A tryptophan stands on a loop of the target, an FHA domain-containing protein from Pseudomonadota, and the starting nanobody gathers several side chains around it.

Target: MASLSQLVDSVVVTTFEVDKPEVRVGRRADNDIRIDEISVSGHHALIECVANAYLEGTVDYYITDRSSTNGTFVNDLRISDRQRLNSGDRVRIGWNEFRFVDEDESAMEKTAYILD

Starting nanobody: QVQLQESGGGLVQAGGSLRLSCTVSGRTSSRYAIGWFRQAAGKGREFVAAMSWDTGRTYHTDSVKGRFTISKDSAKNTMYLQMNSLKPEDTAVYYCAHISEGDDSEDDNPEYNWGQGTQVTVSS

Backbone model:
Amino acid sequence: MASLSQLVDSVVVTTFEVDKPEVRVGRRADNDIRIDEISVSGHHALIECVANAYLEGTVDYYITDRSSTNGTFVNDLRISDRQRLNSGDRVRIGWNEFRFVDEDESAMEKTAYILD
Amino acid sequence: QVQLQESGGGLVQAGGSLRLSCTVSGRTSSRYAIGWFRQAAGKGREFVAAMSWDTGRTYHTDSVKGRFTISKDSAKNTMYLQMNSLKPEDTAVYYCAHISEGDDSEDDNPEYNWGQGTQVTVSS
Repeated sequence: MASLSQLVDSVVVTTFEVDKPEVRVGRRADNDIRIDEISVSGHHALIECVANAYLEGTVDYYITDRSSTNGTFVNDLRISDRQRLNSGDRVRIGWNEFRFVDEDESAMEKTAYILD
Repeated sequence: QVQLQESGGGLVQAGGSLRLSCTVSGRTSSRYAIGWFRQAAGKGREFVAAMSWDTGRTYHTDSVKGRFTISKDSAKNTMYLQMNSLKPEDTAVYYCAHISEGDDSEDDNPEYNWGQGTQVTVSS
């Protein structure tokens, strides 16, 4: 299971589950994760869950910016292409900060597979 | 329609402080924010800090948290950016911006009105 926890002043205020193959993020009500804050584009970002071809029973997570005005950032770097999310990554959508957690990846101790 | 007047830039030594001001005039929407952005030479414009005008909620990029404070004086329609513990890396043209949401439509994005910019130079 994966989640996106919103941070305000470094304190978790809301946690959203990432529990669909595609999770839409934006200001408009038709998103799966709605962030009703002025810096967020109506359809801002997309999170995808993709079955891992090499590790059976695992899911990789990716985020894409949907041509947002204020951008989508992973670990303080503005993304321009599909970006893999790792557990513990900081995600910023407009001015809103989140921490991404993938509980399956976190439970897999030091076994990490880096794919680029 | 919305006009922004920035002031307060200048030259300061590392570790020093400056306060930027942004005065807002003209007609604005019912929900908006005033934000500060900066652009270093040869780089893109980056978000620094913002405040939602009606709620007072503030936002800061990680590199300025704890050093920069955004505040307002509603009677003067003025937003302030207090910059402390300045570093050479903070050297940039600082722009204030009025940010509003578009109409209630599926494709609306935040709408920007920019100030003229004010130079901040931090010497080592």

All structures and binding effects described here come from a prediction model, with no laboratory test behind them. Numbering runs sequentially along each chain, rather than by an antibody scheme. Each design mutates the reference, the best nanobody so far, and is compared with it. Residues belong to the nanobody unless identified as the target's.

At the outset, A33, F47, A50, Y59 and I99 surround that tryptophan, target W95. The acidic CDR3 runs past target R27 and R28 and along the target's S39–G42 and T69–N70 loops.

## Design 1

E101W replaces a CDR3 glutamate that forms a salt bridge with target R27 and rests against target I38. By the score, little changes, and the reference stays. The tryptophan lies against target R27, E37 and I38, so added packing may offset the lost charge pair.

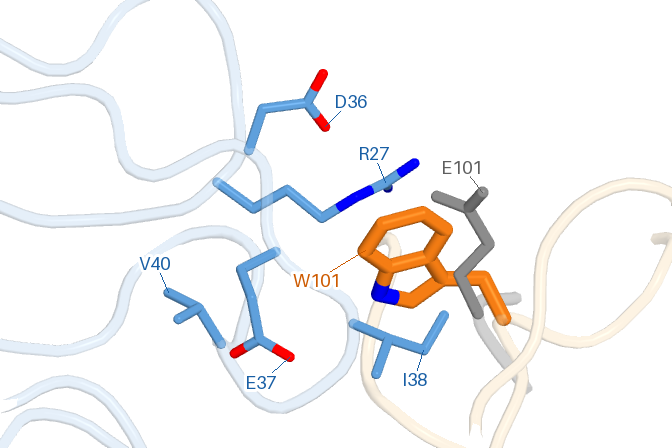
E101W beside target R27, D36, E37 and I38, with the old side chain gray, the new one orange and target residues blue. Only one of the repeated predictions is pictured each time, with dashes for its possible hydrogen bonds; the description keeps to bonds found in a majority of the models.

## Design 2

D104S and Y112D both fall in CDR3. D104 has no lasting contact, while Y112 leans on target T69 and hydrogen-bonds to target N70. The design is far less likely to bind, by the model, and is dropped. No reliable pose emerges. Losing the tyrosine's ring and hydrogen bond is the natural suspect, though the mutations are not separated.

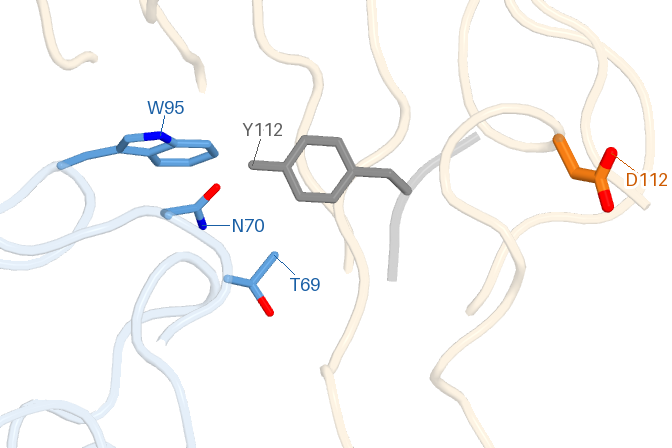
Y112D near target T69, N70 and W95, with the variant laid onto the earlier design's pose.

## Design 3

N109Y removes a CDR3 asparagine that hydrogen-bonds to target S41. The model finds binding about as likely as before, so the reference holds. The ring packs against that serine, apparently a fair exchange for one hydrogen bond.

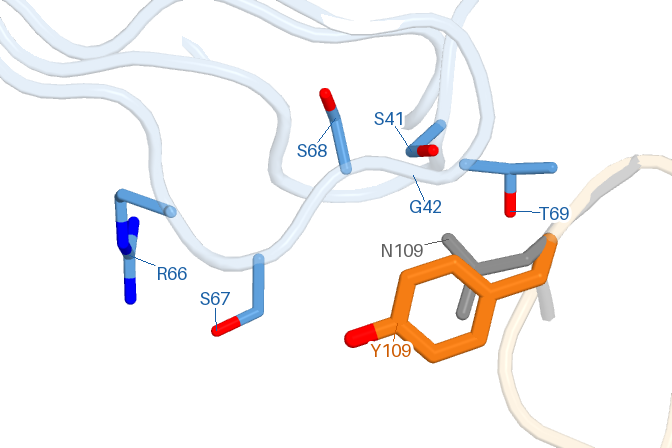
N109Y with target S41, G42 and R66–T69.

## Design 4

S105A alters a CDR3 serine whose backbone hydrogen-bonds to target R28. The result is level by the score and is not kept. The alanine only grazes the arginine, suggesting that this bond is dispensable.

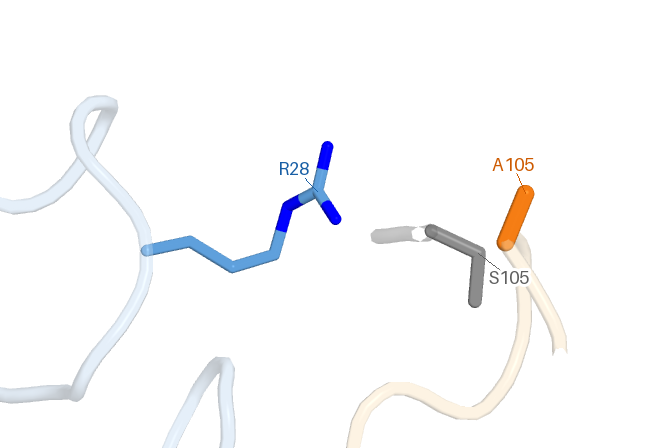
S105A next to target R28.

## Design 5

N109E returns to the asparagine bonded to target S41. By the model, this design is more likely to bind, and it becomes the reference. The glutamate keeps a bond to S41 and adds bonds to both side chain and backbone of target T69. A longer carboxylate probably suits this spot because it accepts hydrogen bonds from two loops at once. The backbones of G102 and D104 also engage target R27 and R28, respectively.

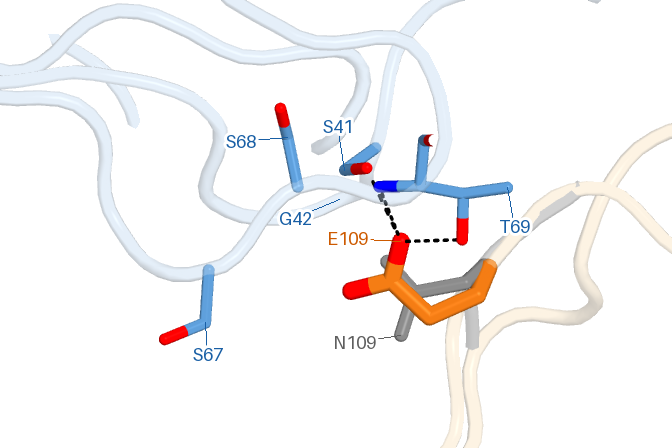
N109E among target S41, G42, S67, S68 and T69.

## Design 6

R31N replaces the CDR1 arginine that pairs with target D36 and touches target I38, while E109Y replaces the glutamate linking target S41 and T69. The design is far inferior by the score and is discarded. N31 merely brushes I38, and Y109 packs on S41 without those hydrogen bonds. Only R31N distinguishes this sequence from design 3, so losing the salt bridge probably adds to the cost of losing the glutamate.

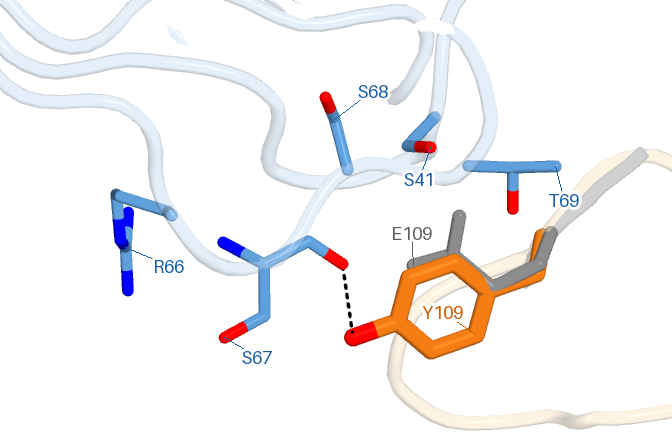
E109Y facing target S41 and R66–T69.

## Design 7

I99M, G102Q and Y112T change three CDR3 residues, which contact target W95, R27 and T69/N70, respectively. Binding is less likely, by the model, and the reference stands. M99 reaches further, adding target I38, S39 and N70, but Q102 and T112 make no stable contact. The methionine's extra packing seems not to repay those losses.

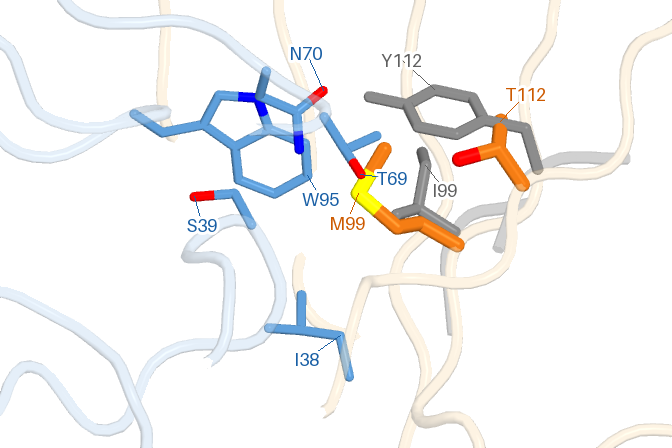
I99M and Y112T with target I38, S39, T69, N70 and W95.

## Design 8

S52N and T55S in CDR2 accompany E109Y. S52 skims target E37 and I38, T55 has no regular partner, and E109 bonds to target S41 and T69. This combination is inferior by the score and is set aside. N52 gains a hydrogen bond to E37 and S55 stays free, but Y109 again only packs on S41, the likeliest source of the decline.

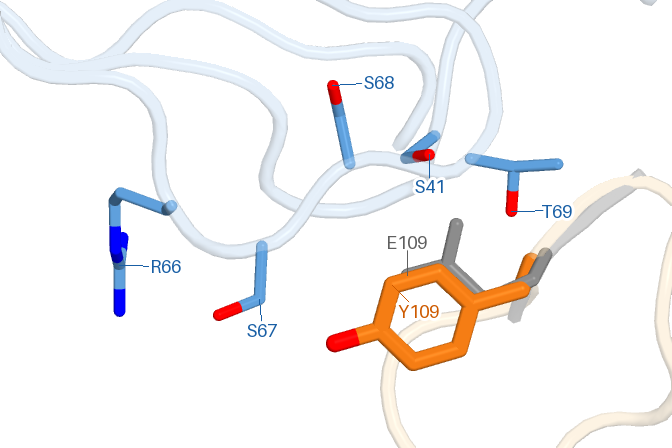
E109Y alongside target S41 and R66–T69.

## Design 9

Y59W enlarges a CDR2 ring lying on target E37 and W95. E101D shortens an acid that now touches target I38 and sits near the like charge of target D36. The model rates the pair less likely to bind, so neither is retained. W59 keeps both contacts and adds a bond to the W95 backbone, while D101 stays on I38. D104 loses its backbone bond to target R28, but the contacts offer no clear explanation.

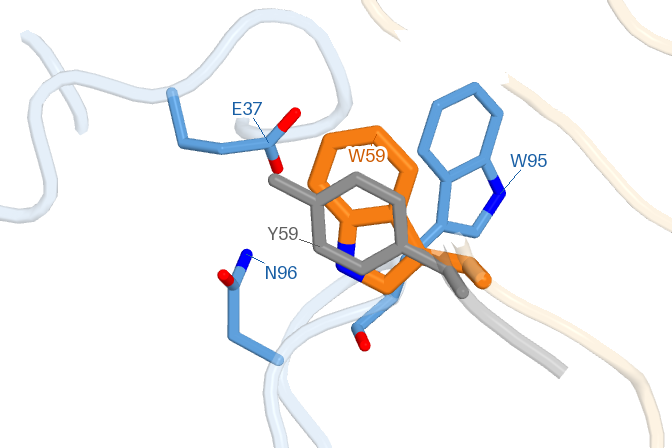
Y59W against target E37, W95 and N96.

## Design 10

S29A changes a CDR1 serine with no persistent contact, and S52D the serine skimming target E37 and I38. Superior by the score, this becomes the reference. A29 stays out of contact, and D52 hardly meets I38. R31 gains a bond to the backbone of target D36, so the benefit may be indirect, and neither mutation can claim it alone.

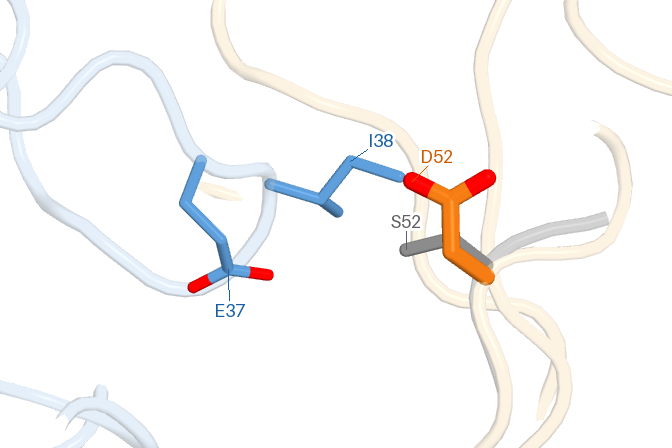
S52D near target E37 and I38.

## Design 11

Y32F and R57G alter residues that only graze target I38 and V8, respectively. D108E lengthens a CDR3 aspartate that pairs with target R27 and R28 and lies against target G42. The design is less likely to bind, by the model, and is not adopted. F32 still grazes I38, and G57 loses contact. E108 keeps the R27 salt bridge and a backbone bond to G42, but loses R28 and its packing. The shorter acid may fit better, though removing R57 could also matter.

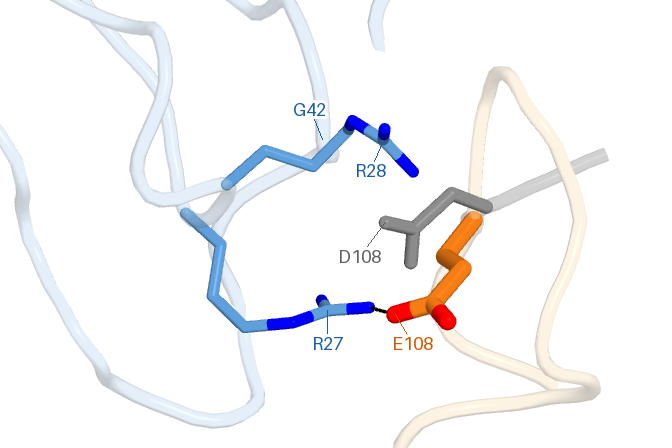
D108E with target R27, R28 and G42.

## Design 12

T55S, now alone, trims a threonine with no steady hold on the target. The score is essentially unchanged, and design 10 remains the reference. The serine finds no partner either, which fits a position outside the interface.

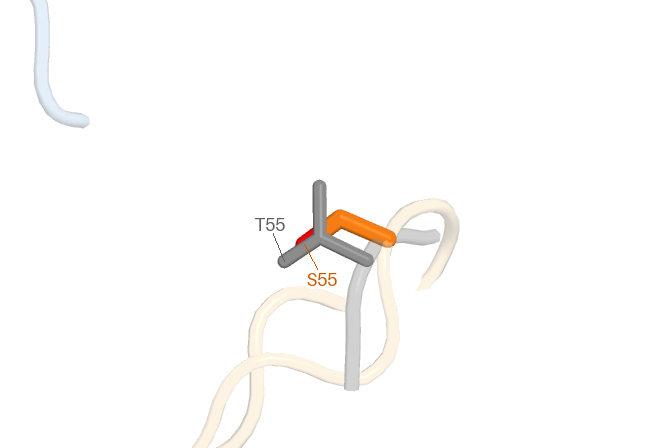
T55S, with no target residue close enough to draw.

## Design 13

R31M replaces the arginine bonded to target D36, while A33M and I99T change two residues packed against target I38 and W95. By the score the design is far inferior, and it goes no further. M31 loses contact, M33 keeps both partners, and T99 scarcely reaches either. Giving up a salt bridge and hydrophobic packing together plausibly explains the fall.

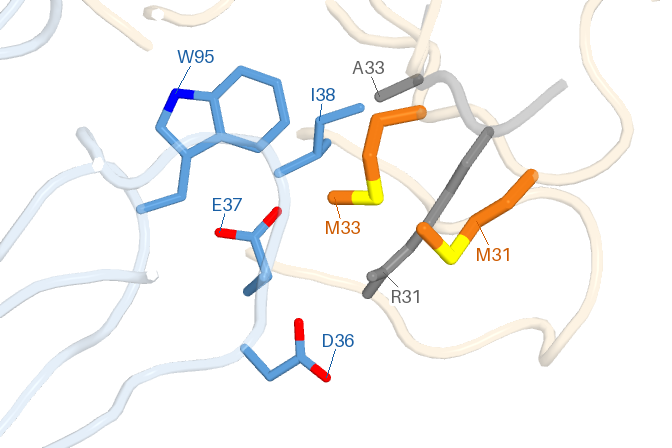
A33M and R31M around target D36, E37, I38 and W95.

## Design 14

D52E, T55S and E101D come together. D52 brushes target I38, T55 is free, and E101 touches I38 and again pairs with target R27. The model makes binding less likely, leaving the reference in place. E52 packs on I38, and D101 touches both I38 and R27 without the salt bridge. The G102 and D104 backbone bonds vanish, as does a salt bridge from K65 to target E97. T55S is neutral alone, so suspicion falls on the two acids, singly or together.

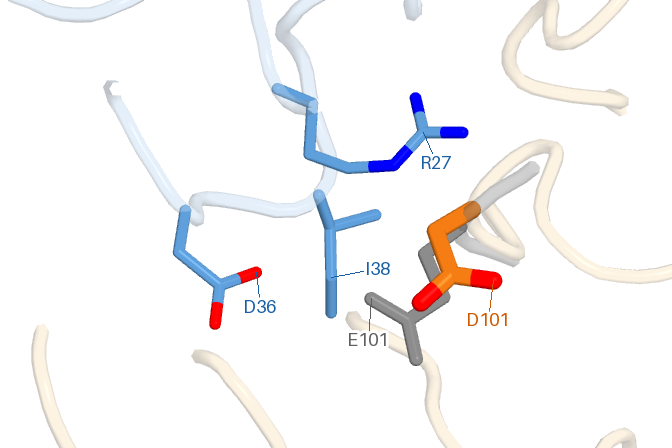
E101D beside target R27, D36 and I38.

## Design 15

Y32F, I99L and P110E alter a tyrosine grazing target I38, an isoleucine on target I38 and W95, and a CDR3 proline seated on target S39, V40 and T69. The design is far less likely to bind, by the model, and is rejected. E110 gains bonds to target R27, S41 and T69, yet L99 leaves I38 and R31 loses its hold on target D36 and I38. Perhaps the proline's rigid ring shapes the loop in a way that extra polar bonds cannot replace.

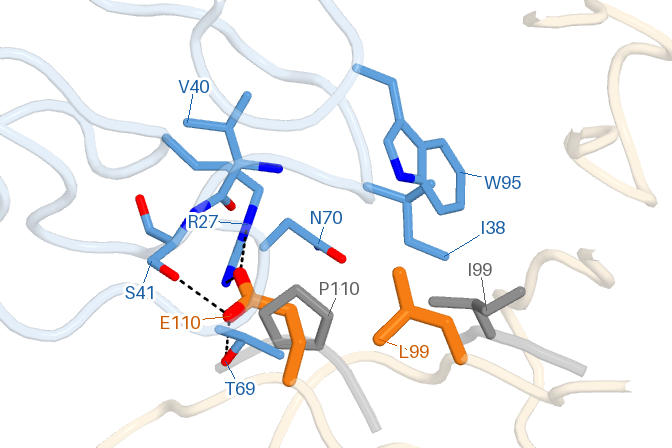
P110E and I99L amid target R27, I38, V40, S41, T69, N70 and W95.

## Design 16

I99V, E101D and D107S all lie in CDR3. I99 touches target I38 and W95, E101 contacts target R27 and I38, and D107 has no steady partner. The design is superior by the score and becomes the reference. V99 keeps W95, the backbones of D101 and S107 bond to target R27 and R28, respectively, and D103 forms salt bridges with both arginines. These contacts may outweigh the lost G102 and D104 bonds and D108's lost pairing with R27. Since E101D also appears in two inferior designs, the gain probably depends on its companions.

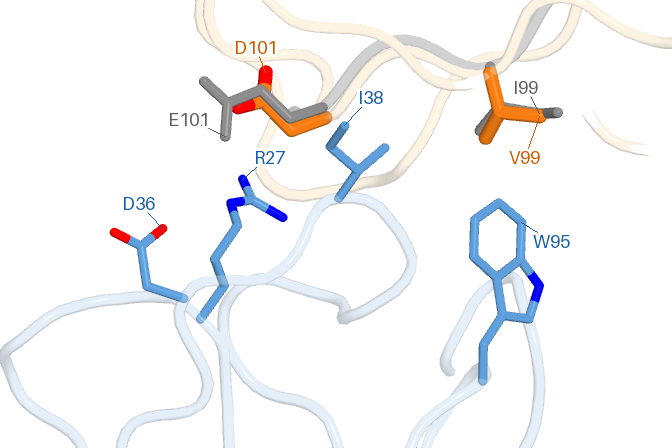
E101D and I99V with target R27, D36, I38 and W95.

## What the target wants

Design 16 is the best overall, carrying S29A, S52D, I99V, E101D, D107S and N109E. By the model it is far more likely to bind than the starting nanobody, and its interface is confidently predicted.

Final nanobody: QVQLQESGGGLVQAGGSLRLSCTVSGRTASRYAIGWFRQAAGKGREFVAAMDWDTGRTYHTDSVKGRFTISKDSAKNTMYLQMNSLKPEDTAVYYCAHVSDGDDSESDEPEYNWGQGTQVTVSS

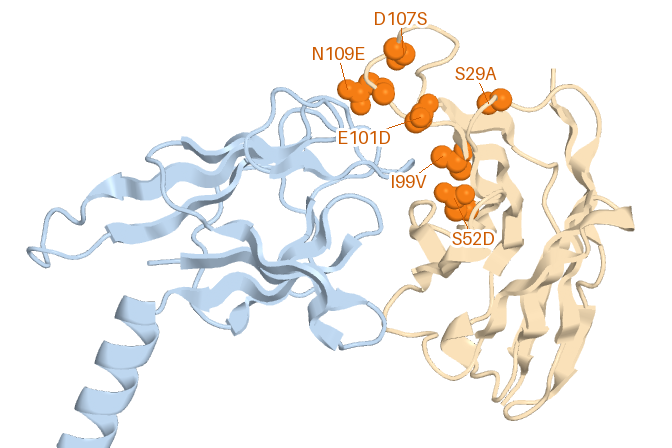
The final complex, with the target pale blue, the nanobody pale orange and side chains that differ from the start as orange spheres.

The predictions favor a hydrophobic cradle for target W95, built from A33, F47, A50, Y59 and valine or isoleucine at 99. They favor arginine at 31 opposite target D36, and aspartates at 103 and 108 facing the target's R27/R28 pair. Glutamate at 109, linking target S41 and T69, is the one gain traced to a single mutation. Beside it, P110 rests on the target's S39–S41 loop and Y112 bonds to target N70. Framework D62 and K65 pair with target R90 and E97, though neither is varied.

Positions 55, 101 and 105 each tolerate a substitution. The changes to avoid, judging from designs with several mutations, are neutral residues at 31, tyrosine in place of E109, small polar replacements for Y112 and loss of P110. New contacts alone are a poor guide, since several designs gain them and still fall in the predictions.